Client: The patch I want to cover centers on a phenylalanine, with a proline-valine-serine stretch just before it and two acidic residues nearby. It belongs to a response regulator receiver domain-containing protein from Dinghuibacter. Here are the chains.
Target: MKKVLVIDDEVDFCLLMKQFLQRKGYAVEIAHTLAEGLDKLQEYHPDLVFLDNNLPDGTGWEMAFSLMRLHPKLKINLISAFKNLMTPVDSQQVRVLEKPVSFSALEAYLY
Starting binder, a 74-residue minibinder: PNEEKLEIVKSGIKDLVIYHVPPDMGEEEKLESMKLIARYIRIVIRDLNFKELEKKSDEALLQMVKDEYKKLNQ

Structure prediction before any mutation:
């Protein structure tokens, strides 16, 4: 069973994401801060991370950059309010999903 | 513009209903899912800075979700 970690401080969004992903056959863990997300990533070993860019303890972009270096096989879906968010490094490891999240479009961001 | 923002909100509700309120869901579970959608849509309305809809009650938002459900299942 593929494992997904959702890192987002909006509880209702996390519940909607968990419901959607579980119906698609994924195991799902949730974190509401970057720190909690990093702990769970190391414990849970997810195959895919959904990562909100705006979190109470920092930005998702900063964490995504670190994760690309430390976990080269991990796939990262960064969720952002800004269209065409640019990174200093273009990577097939990181994809950007614009808010508000379209669940019909989300299927393309799954394995 | 308010017209474009309204279309974003209605499209978001439709999308959420399709994936979170399937027609074979039990009636109590269906209502709870619609309430969850309504709570999340309030956040979307705030993020869009859609002042006209920000003042809607929780019951009015839930009714908007119920209305989209009825349209999809007629």
């Amino acid at each position: 069973m593929k494992k997904v970690l959702v890192i987002d401080d909006e509880v209702d969004f996390c519940l909607l994401m968990k419901q959607f992903l579980q119906r698609k056959g994924y195991a799902v863990e949730i974190a509401h801060t970057l720190a909690e997300g990093l702990d769970k990533l190391q414990e849970y070993h997810p195959d895919l991370v959904f990562l909100d860019n705006n979190l109470p303890d920092g930005t998702g972009w900063e964490m995504a950059f670190s994760l690309m270096r430390l976990h080269p096989k991990l796939k990262i879906n960064l969720i952002s309010a800004f269209k065409n968010l640019m990174t200093p490094v273009d990577s097939q490891q990181v994809r950007v999903l614009e808010k508000p999240v379209s669940f019909s479009a989300l299927e393309a961001y799954l394995y | 513009p308010n017209e474009e923002k309204l279309e974003i909100v209605k499209s978001g509700i439709k999308d959420l209903v399709i994936y979170h309120v399937p027609p074979d869901m039990g009636e109590e579970e269906k209502l709870e899912s619609m309430k969850l959608i309504a709570r999340y849509i309030r956040i979307v309305i705030r993020d869009l800075n859609f002042k006209e809809l920000e003042k809607k009650s929780d019951e009015a938002l839930l009714q908007m979700v119920k209305d989209e459900y009825k349209k999809l299942n007629q």
What does the binder place on that patch?

Consultant: Four residues of binder helix 1 touch target Phe103: Asp15, Leu16, Tyr19 and His20. Helix 2 lies over the target helix carrying Asp12, Leu15 and Leu16, using Leu36, Arg39 and Tyr40, while Ile43, Val44 and Arg46 reach target Glu10 and Pro100. The structures are models, and whether a mutation strengthens, weakens or preserves binding is also computed, not measured. Each mutant is compared with the baseline, the best design so far, and replaces it only if predicted to bind better.

Client: Start with binder Asp15 on helix 1. Its side chain hydrogen-bonds to Ser104 and to the backbone of Phe103 and Ser104, and it rests against Ser102 and Phe103. Is D15W enhancing, neutral or detrimental for predicted affinity?

Consultant: Detrimental, by a large margin in the predictions. The model cannot place Trp15 with confidence. A likely reason is that the bulky ring has no carboxylate to replace the lost hydrogen bonds. The baseline keeps Asp15.

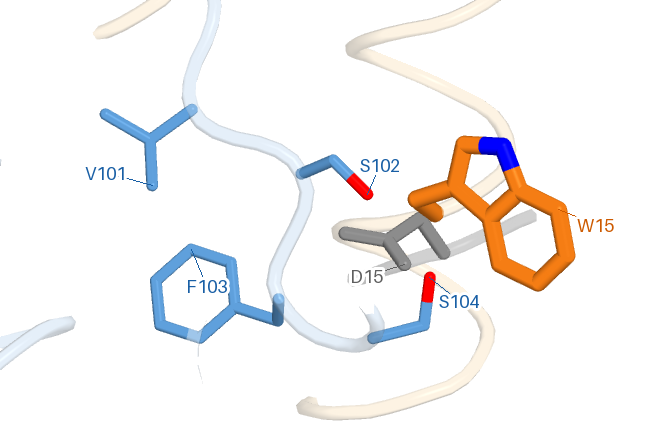
D15W on the binder, with target Val101, Ser102, Phe103 and Ser104; the old side chain is gray, the new one orange and the target blue. Here and below, any dashes link polar atoms that lie close in one sampled model; only those that persist from model to model count as bonds in the text.

Client: Binder Met25 sits in the loop between the helices and only grazes target Arg23. Would M25L leave the mutant binding any differently from the baseline?

Consultant: No, essentially no differently, as predicted. Leu25 makes no lasting contact with the target. One nonpolar side chain replaces another at the margin, so there is probably little to gain or lose. Met25 stays.

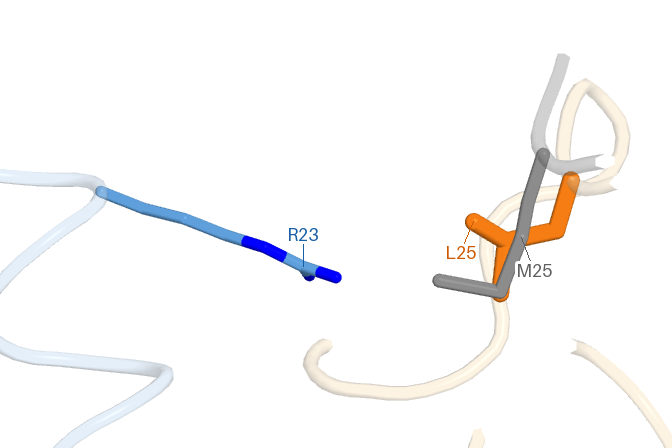
M25L on the binder, beside target Arg23.

Client: Binder Ser33, on helix 2, has only a faint contact with target Gln19. Does S33E tend to improve or spoil predicted binding?

Consultant: It is predicted to spoil it, and badly, even though Glu33 gains a hydrogen bond to Gln19. The contacts don't explain that. The added negative charge may be unwelcome here, but this is only an inference. Ser33 remains in the baseline.

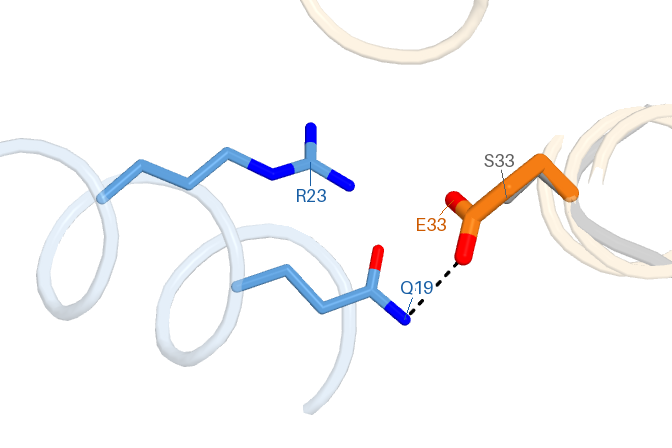
S33E on the binder, with target Gln19 and Arg23.

Client: Back to binder Asp15 and its hydrogen bonds around Phe103 and Ser104. Does the binder attach better than before with D15Y?

Consultant: No, it is predicted to attach far less well. Tyr15 has no reliable position in the model. Tyrosine does carry a polar hydroxyl, but it lacks aspartate's compact negative charge, which may be what this spot needs. Asp15 stays.

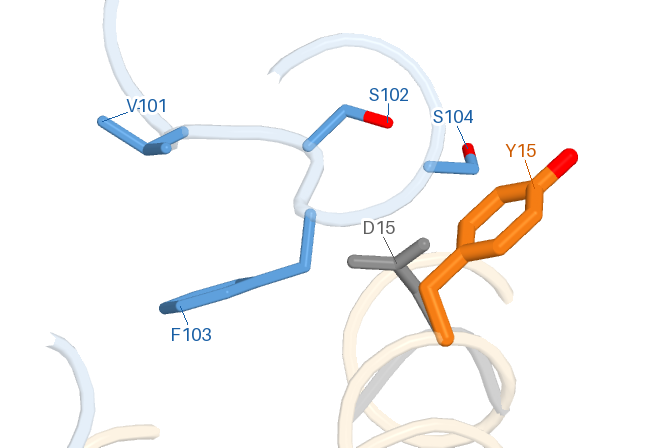
D15Y on the binder, laid onto the earlier design's pose, with target Val101, Ser102, Phe103 and Ser104.

Client: Binder Arg39, on helix 2, forms a salt bridge with target Asp12 and packs against it. Weaker or stronger with R39K?

Consultant: Weaker, and by a wide margin in the predictions. Lys39 keeps the positive charge, yet the model gives it no dependable placement. Charge alone seems not to be enough; arginine's larger, flatter charged group may hold Asp12 better. The baseline retains Arg39.

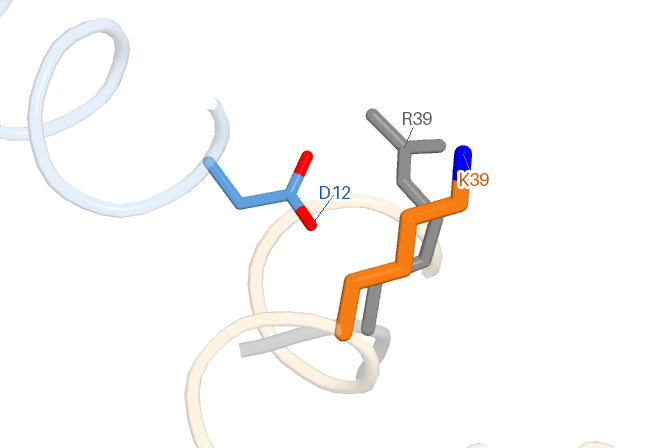
R39K on the binder, facing target Asp12.

Client: Binder Ile43, further along helix 2, packs against target Glu10. How would you classify I43S: enhancing, neutral or detrimental?

Consultant: Neutral, by prediction. Ser43 just brushes Glu10, while binder Ile8 now packs against target Pro100. A nonpolar side chain beside an acidic one probably contributes little, so trimming it costs little. Ile43 stays in the baseline.

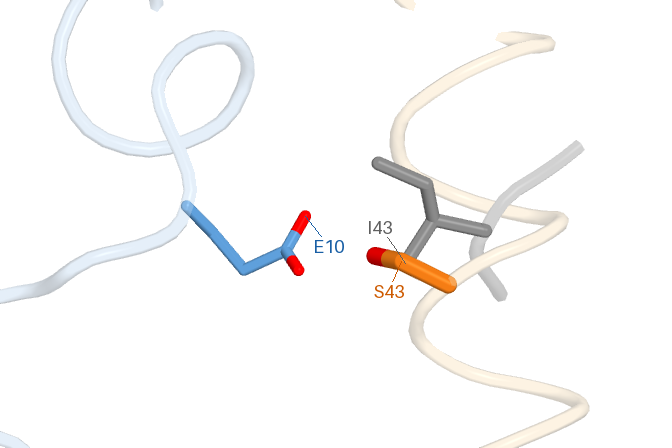
I43S on the binder, next to target Glu10.

Client: Binder Tyr19, on helix 1, lies against target Phe20, Phe103, Ser104 and Glu107. Its side chain hydrogen-bonds to Glu107, and its backbone to Arg23. Would Y19L bind any differently from the baseline?

Consultant: No real difference is predicted. Leu19 still covers Phe20 and Phe103 and keeps the backbone bond to Arg23, but the link to Glu107 is gone. Elsewhere, binder Tyr40 now packs on Phe103 and Leu48 on Pro100. Retained nonpolar cover may offset the lost polar contact. Tyr19 stays.

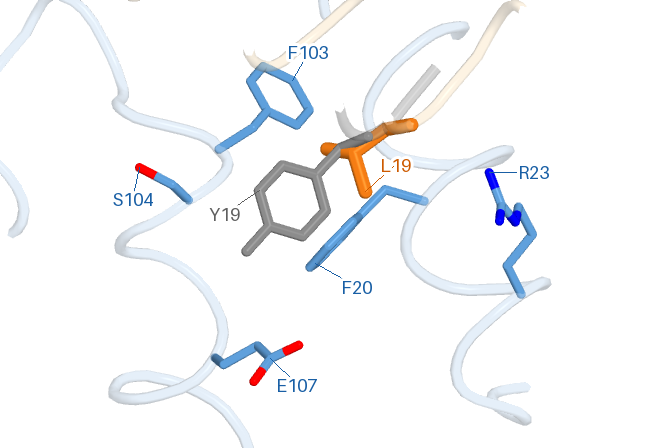
Y19L on the binder, with target Phe20, Arg23, Phe103, Ser104 and Glu107.

Client: Now a double mutant, D15L/L36V. Asp15 has the hydrogen bonds already described; Leu36, on helix 2, packs against target Asp12, Leu15 and Leu16. Does the pair improve or spoil predicted binding?

Consultant: It is expected to spoil it severely. Neither Leu15 nor Val36 on the binder settles into a trustworthy position. Leucine cannot replace aspartate's hydrogen bonds, which probably hurts, but the pair doesn't show how much each mutation contributes. Both original residues stay.

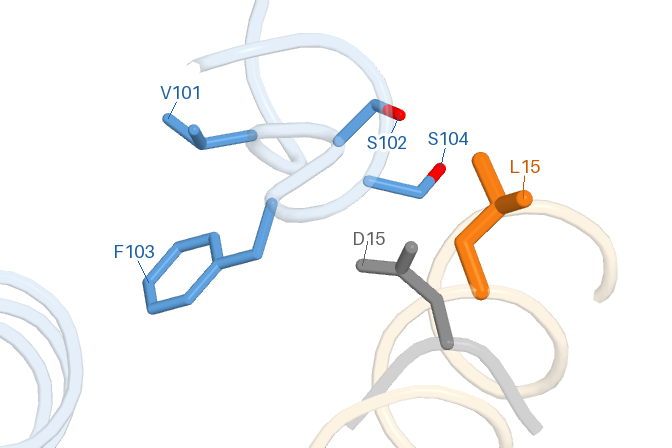
D15L on the binder, with target Val101, Ser102, Phe103 and Ser104.

Client: Take binder Asp15 alone again, this time with D15M, a flexible nonpolar chain in place of the acid that bonds to Phe103 and Ser104. Does the mutant attach better?

Consultant: No, much less well according to the predictions. Met15 has no clear placement either. Like the other residues tried here, it lacks the carboxylate, and that loss is the simplest explanation. Asp15 is kept.

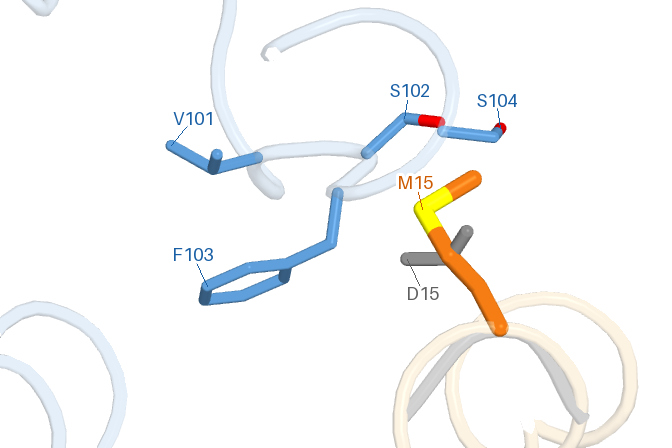
D15M on the binder, laid onto the earlier design's pose, with target Val101, Ser102, Phe103 and Ser104.

Client: Next to it, binder Leu16 packs against target Leu16 and Phe103. Is the L16T mutant weaker or stronger?

Consultant: Stronger, a plain gain in the predictions. Thr16 touches the same two target residues, so the contact pattern doesn't explain the gain. A smaller, partly polar side chain may simply suit the spot better. L16T enters the baseline.

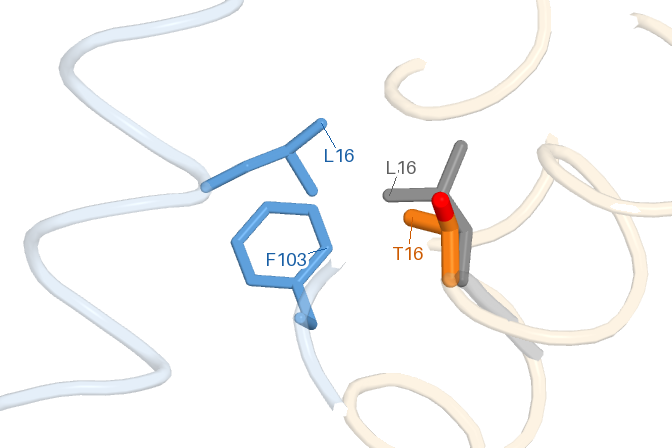
L16T on the binder, against target Leu16 and Phe103.

Client: Binder Gly12, one helical turn before Asp15, has no steady contact with the target. Classify G12L for predicted affinity.

Consultant: Enhancing, and plainly so, by prediction. Leu12 lightly touches target Pro100, Val101 and Ser102, and binder Leu48 now packs on Pro100. Asp15 gives up its packing on Phe103 but keeps its hydrogen bonds. The likely benefit is nonpolar surface near the proline, where glycine offers no side chain. G12L joins L16T in the baseline.

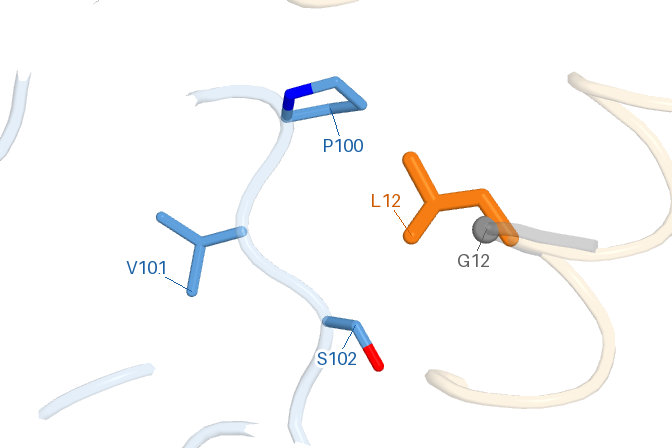
G12L on the binder, near target Pro100, Val101 and Ser102.

Client: Return to binder Leu36, which packs on target Asp12, Leu15 and Leu16. Would L36H bind differently from the baseline?

Consultant: Yes, more weakly, as modelled. His36 forms a hydrogen bond to Asp12 but loses the packing on both target leucines, and binder Thr16 also comes away from target Leu16. One polar bond probably doesn't repay the lost nonpolar contact. Leu36 stays.

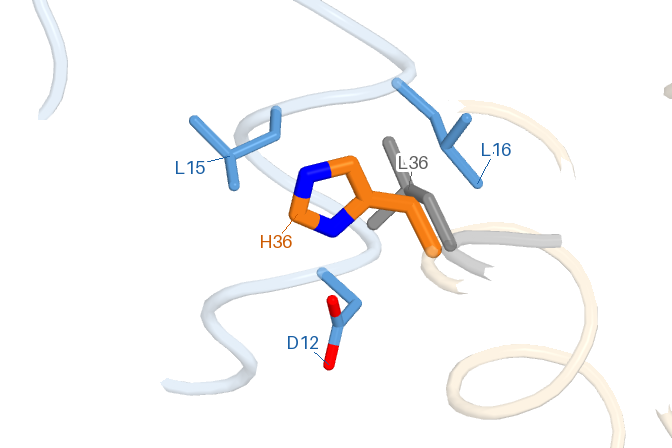
L36H on the binder, with target Asp12, Leu15 and Leu16.

Client: Consider L36K/I37L. Leu36 has the packing just described, and its neighbor Ile37 barely reaches target Leu16. Improve or spoil?

Consultant: Spoil, and heavily, in the predictions. Lys36 still lies along target Leu15 and Leu16 but no longer packs on Asp12; Leu37 has no steady contact, and Thr16 again loses target Leu16. A charged chain end may sit poorly near two leucines, though the pair leaves each mutation's share unknown. The baseline is unchanged.

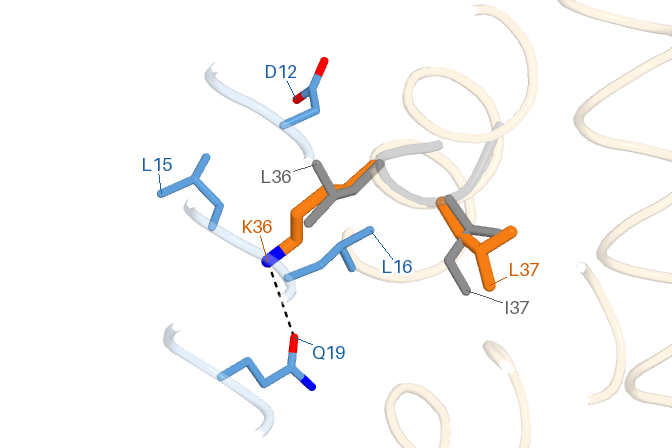
L36K/I37L on the binder, with target Asp12, Leu15, Leu16 and Gln19.

Client: Binder Leu12 now lightly touches target Pro100, Val101 and Ser102. Does L12R make the binder attach better than before?

Consultant: No, about as before, by prediction. Arg12's side chain hydrogen-bonds to the backbone of Pro100 and packs on Pro100 and Ser102, while Asp15 regains its packing on Phe103. The added contacts bring no predicted gain; the cost of holding a long, charged chain in place may cancel them. Leu12 stays.

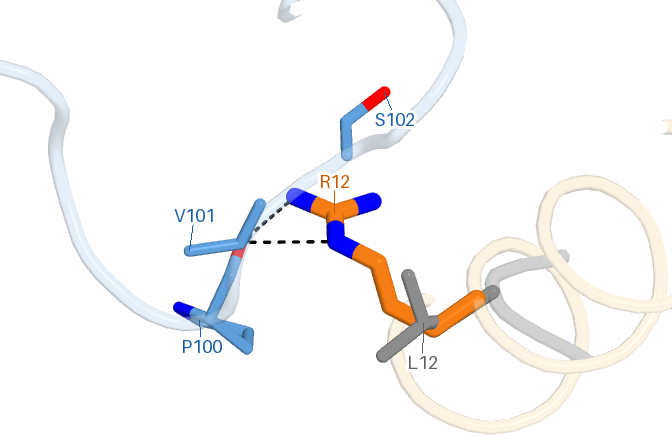
L12R on the binder, with target Pro100, Val101 and Ser102.

Client: Another pair is L12F/R39L. Leu12 has those light loop contacts, and Arg39 has its salt bridge to target Asp12. Weaker or stronger?

Consultant: Weaker, by a large predicted margin. Phe12 packs on Pro100 and Ser102, and Leu39 still packs on Asp12 but cannot form the salt bridge. Asp15 loses its packing on Ser102, and Thr16 its packing on target Leu16. Loss of the positive charge probably matters, but Phe12 was not tested alone. Neither mutation is kept.

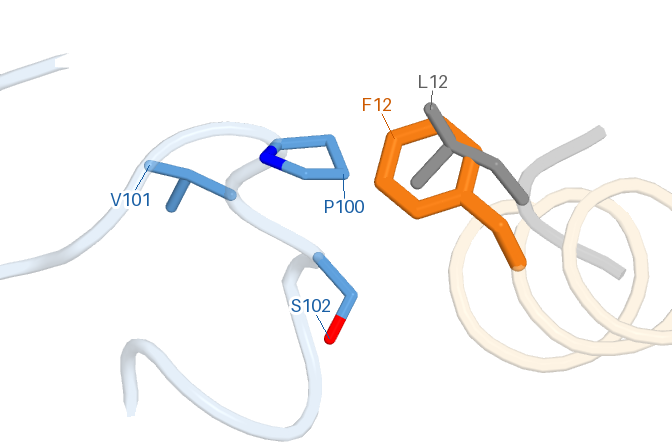
L12F on the binder, with target Pro100, Val101 and Ser102.

Client: What about L36A/R46K? Leu36 packs on target Asp12, Leu15 and Leu16, and Arg46, also on helix 2, has a salt bridge with target Glu10. Enhancing, neutral or detrimental?

Consultant: Detrimental, by prediction. Ala36 scarcely meets Asp12, Lys46 has no steady partner, and Thr16 loses target Leu16 once more. Alanine is probably too small to cover the leucines, but the share due to R46K can't be separated. The baseline keeps both residues.

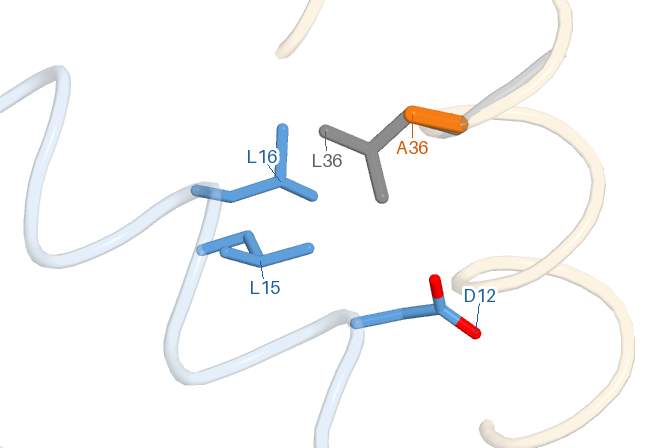
L36A on the binder, with target Asp12, Leu15 and Leu16.

Client: Then a larger nonpolar group, L36F, in place of the leucine on Asp12, Leu15 and Leu16. Would this mutant bind differently?

Consultant: Yes, far more weakly, as predicted. Yet Phe36 packs on the same three target residues, and Asp15 even regains Phe103, so the contacts don't explain the drop. The ring may be too large for the space leucine fills. Leu36 stays.

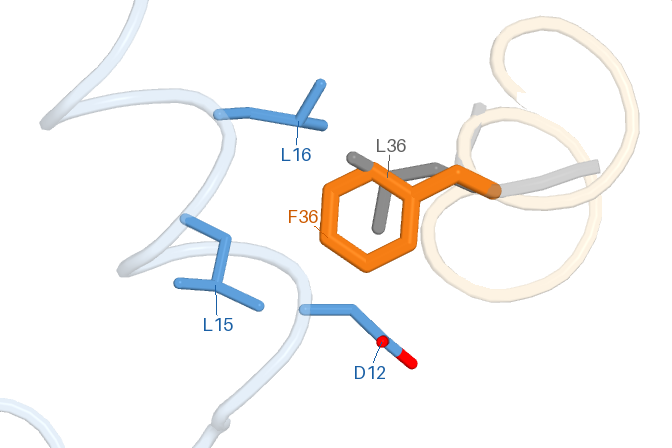
L36F on the binder, with target Asp12, Leu15 and Leu16.

Client: Consider Y19N/S33Q. Tyr19 lies on target Phe20, Phe103, Ser104 and Glu107, with a side-chain bond to Glu107 and a backbone bond to Arg23. Ser33 has no steady contact. Does the pair improve or spoil predicted binding?

Consultant: It is predicted to improve it plainly. Asn19 still packs on Phe20 and Phe103, keeps the backbone bond to Arg23 and hydrogen-bonds to Ser104. Gln33 hydrogen-bonds to Gln19, while Tyr40 loses its bond to the backbone of Val101. The two new polar bonds may help, but neither mutation can claim the gain alone. Both enter the baseline.

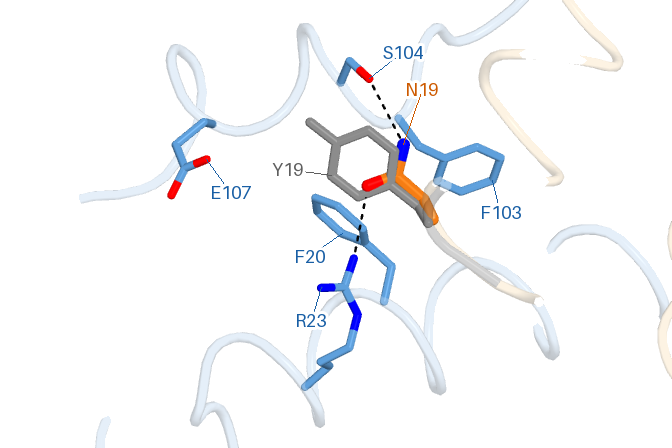
Y19N on the binder, with target Phe20, Arg23, Phe103, Ser104 and Glu107.

Client: Which design stands as the overall best?

Consultant: This one, carrying G12L, L16T, Y19N and S33Q, with a large predicted improvement over the start.
Best design: PNEEKLEIVKSLIKDTVINHVPPDMGEEEKLEQMKLIARYIRIVIRDLNFKELEKKSDEALLQMVKDEYKKLNQ

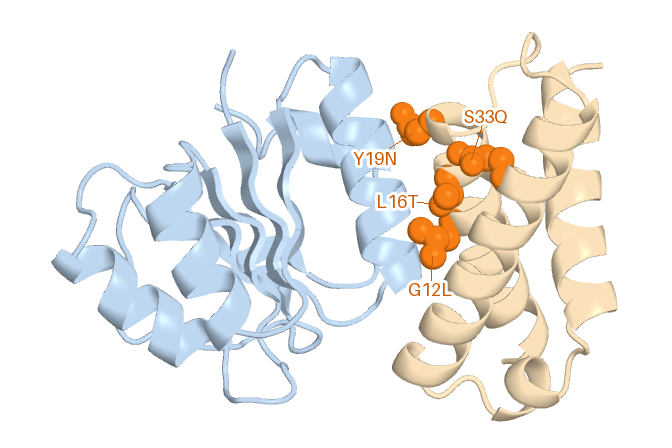
The whole complex, with the target pale blue, the binder pale orange and the side chains that differ from the start as orange spheres.

Client: So what does this target want from a binder?

Consultant: The predictions favor an aspartate at binder position 15, bonded to Ser104 and the backbone beside it; tryptophan, tyrosine and methionine each fail there alone, and leucine fails within a pair. They favor arginine at 39 against target Asp12: lysine is much worse, and leucine does badly alongside L12F. At 36, leucine fits best over target Leu15 and Leu16. Histidine and phenylalanine are worse on their own, and valine, lysine and alanine are in losing pairs, so avoid polar, smaller or bulkier replacements there.

Around Phe103, threonine at 16 is favored over leucine. Position 19 tolerates leucine as well as tyrosine, and asparagine appears in a winning pair. Near Pro100, position 12 prefers leucine to glycine and accepts arginine. At 33, avoid glutamate; glutamine is promising but untested alone. Positions 25 and 43 look permissive, so changes there are expected to matter little. Above all, a new contact is no guarantee: Glu33 and His36 each gain a hydrogen bond and are still predicted to bind worse.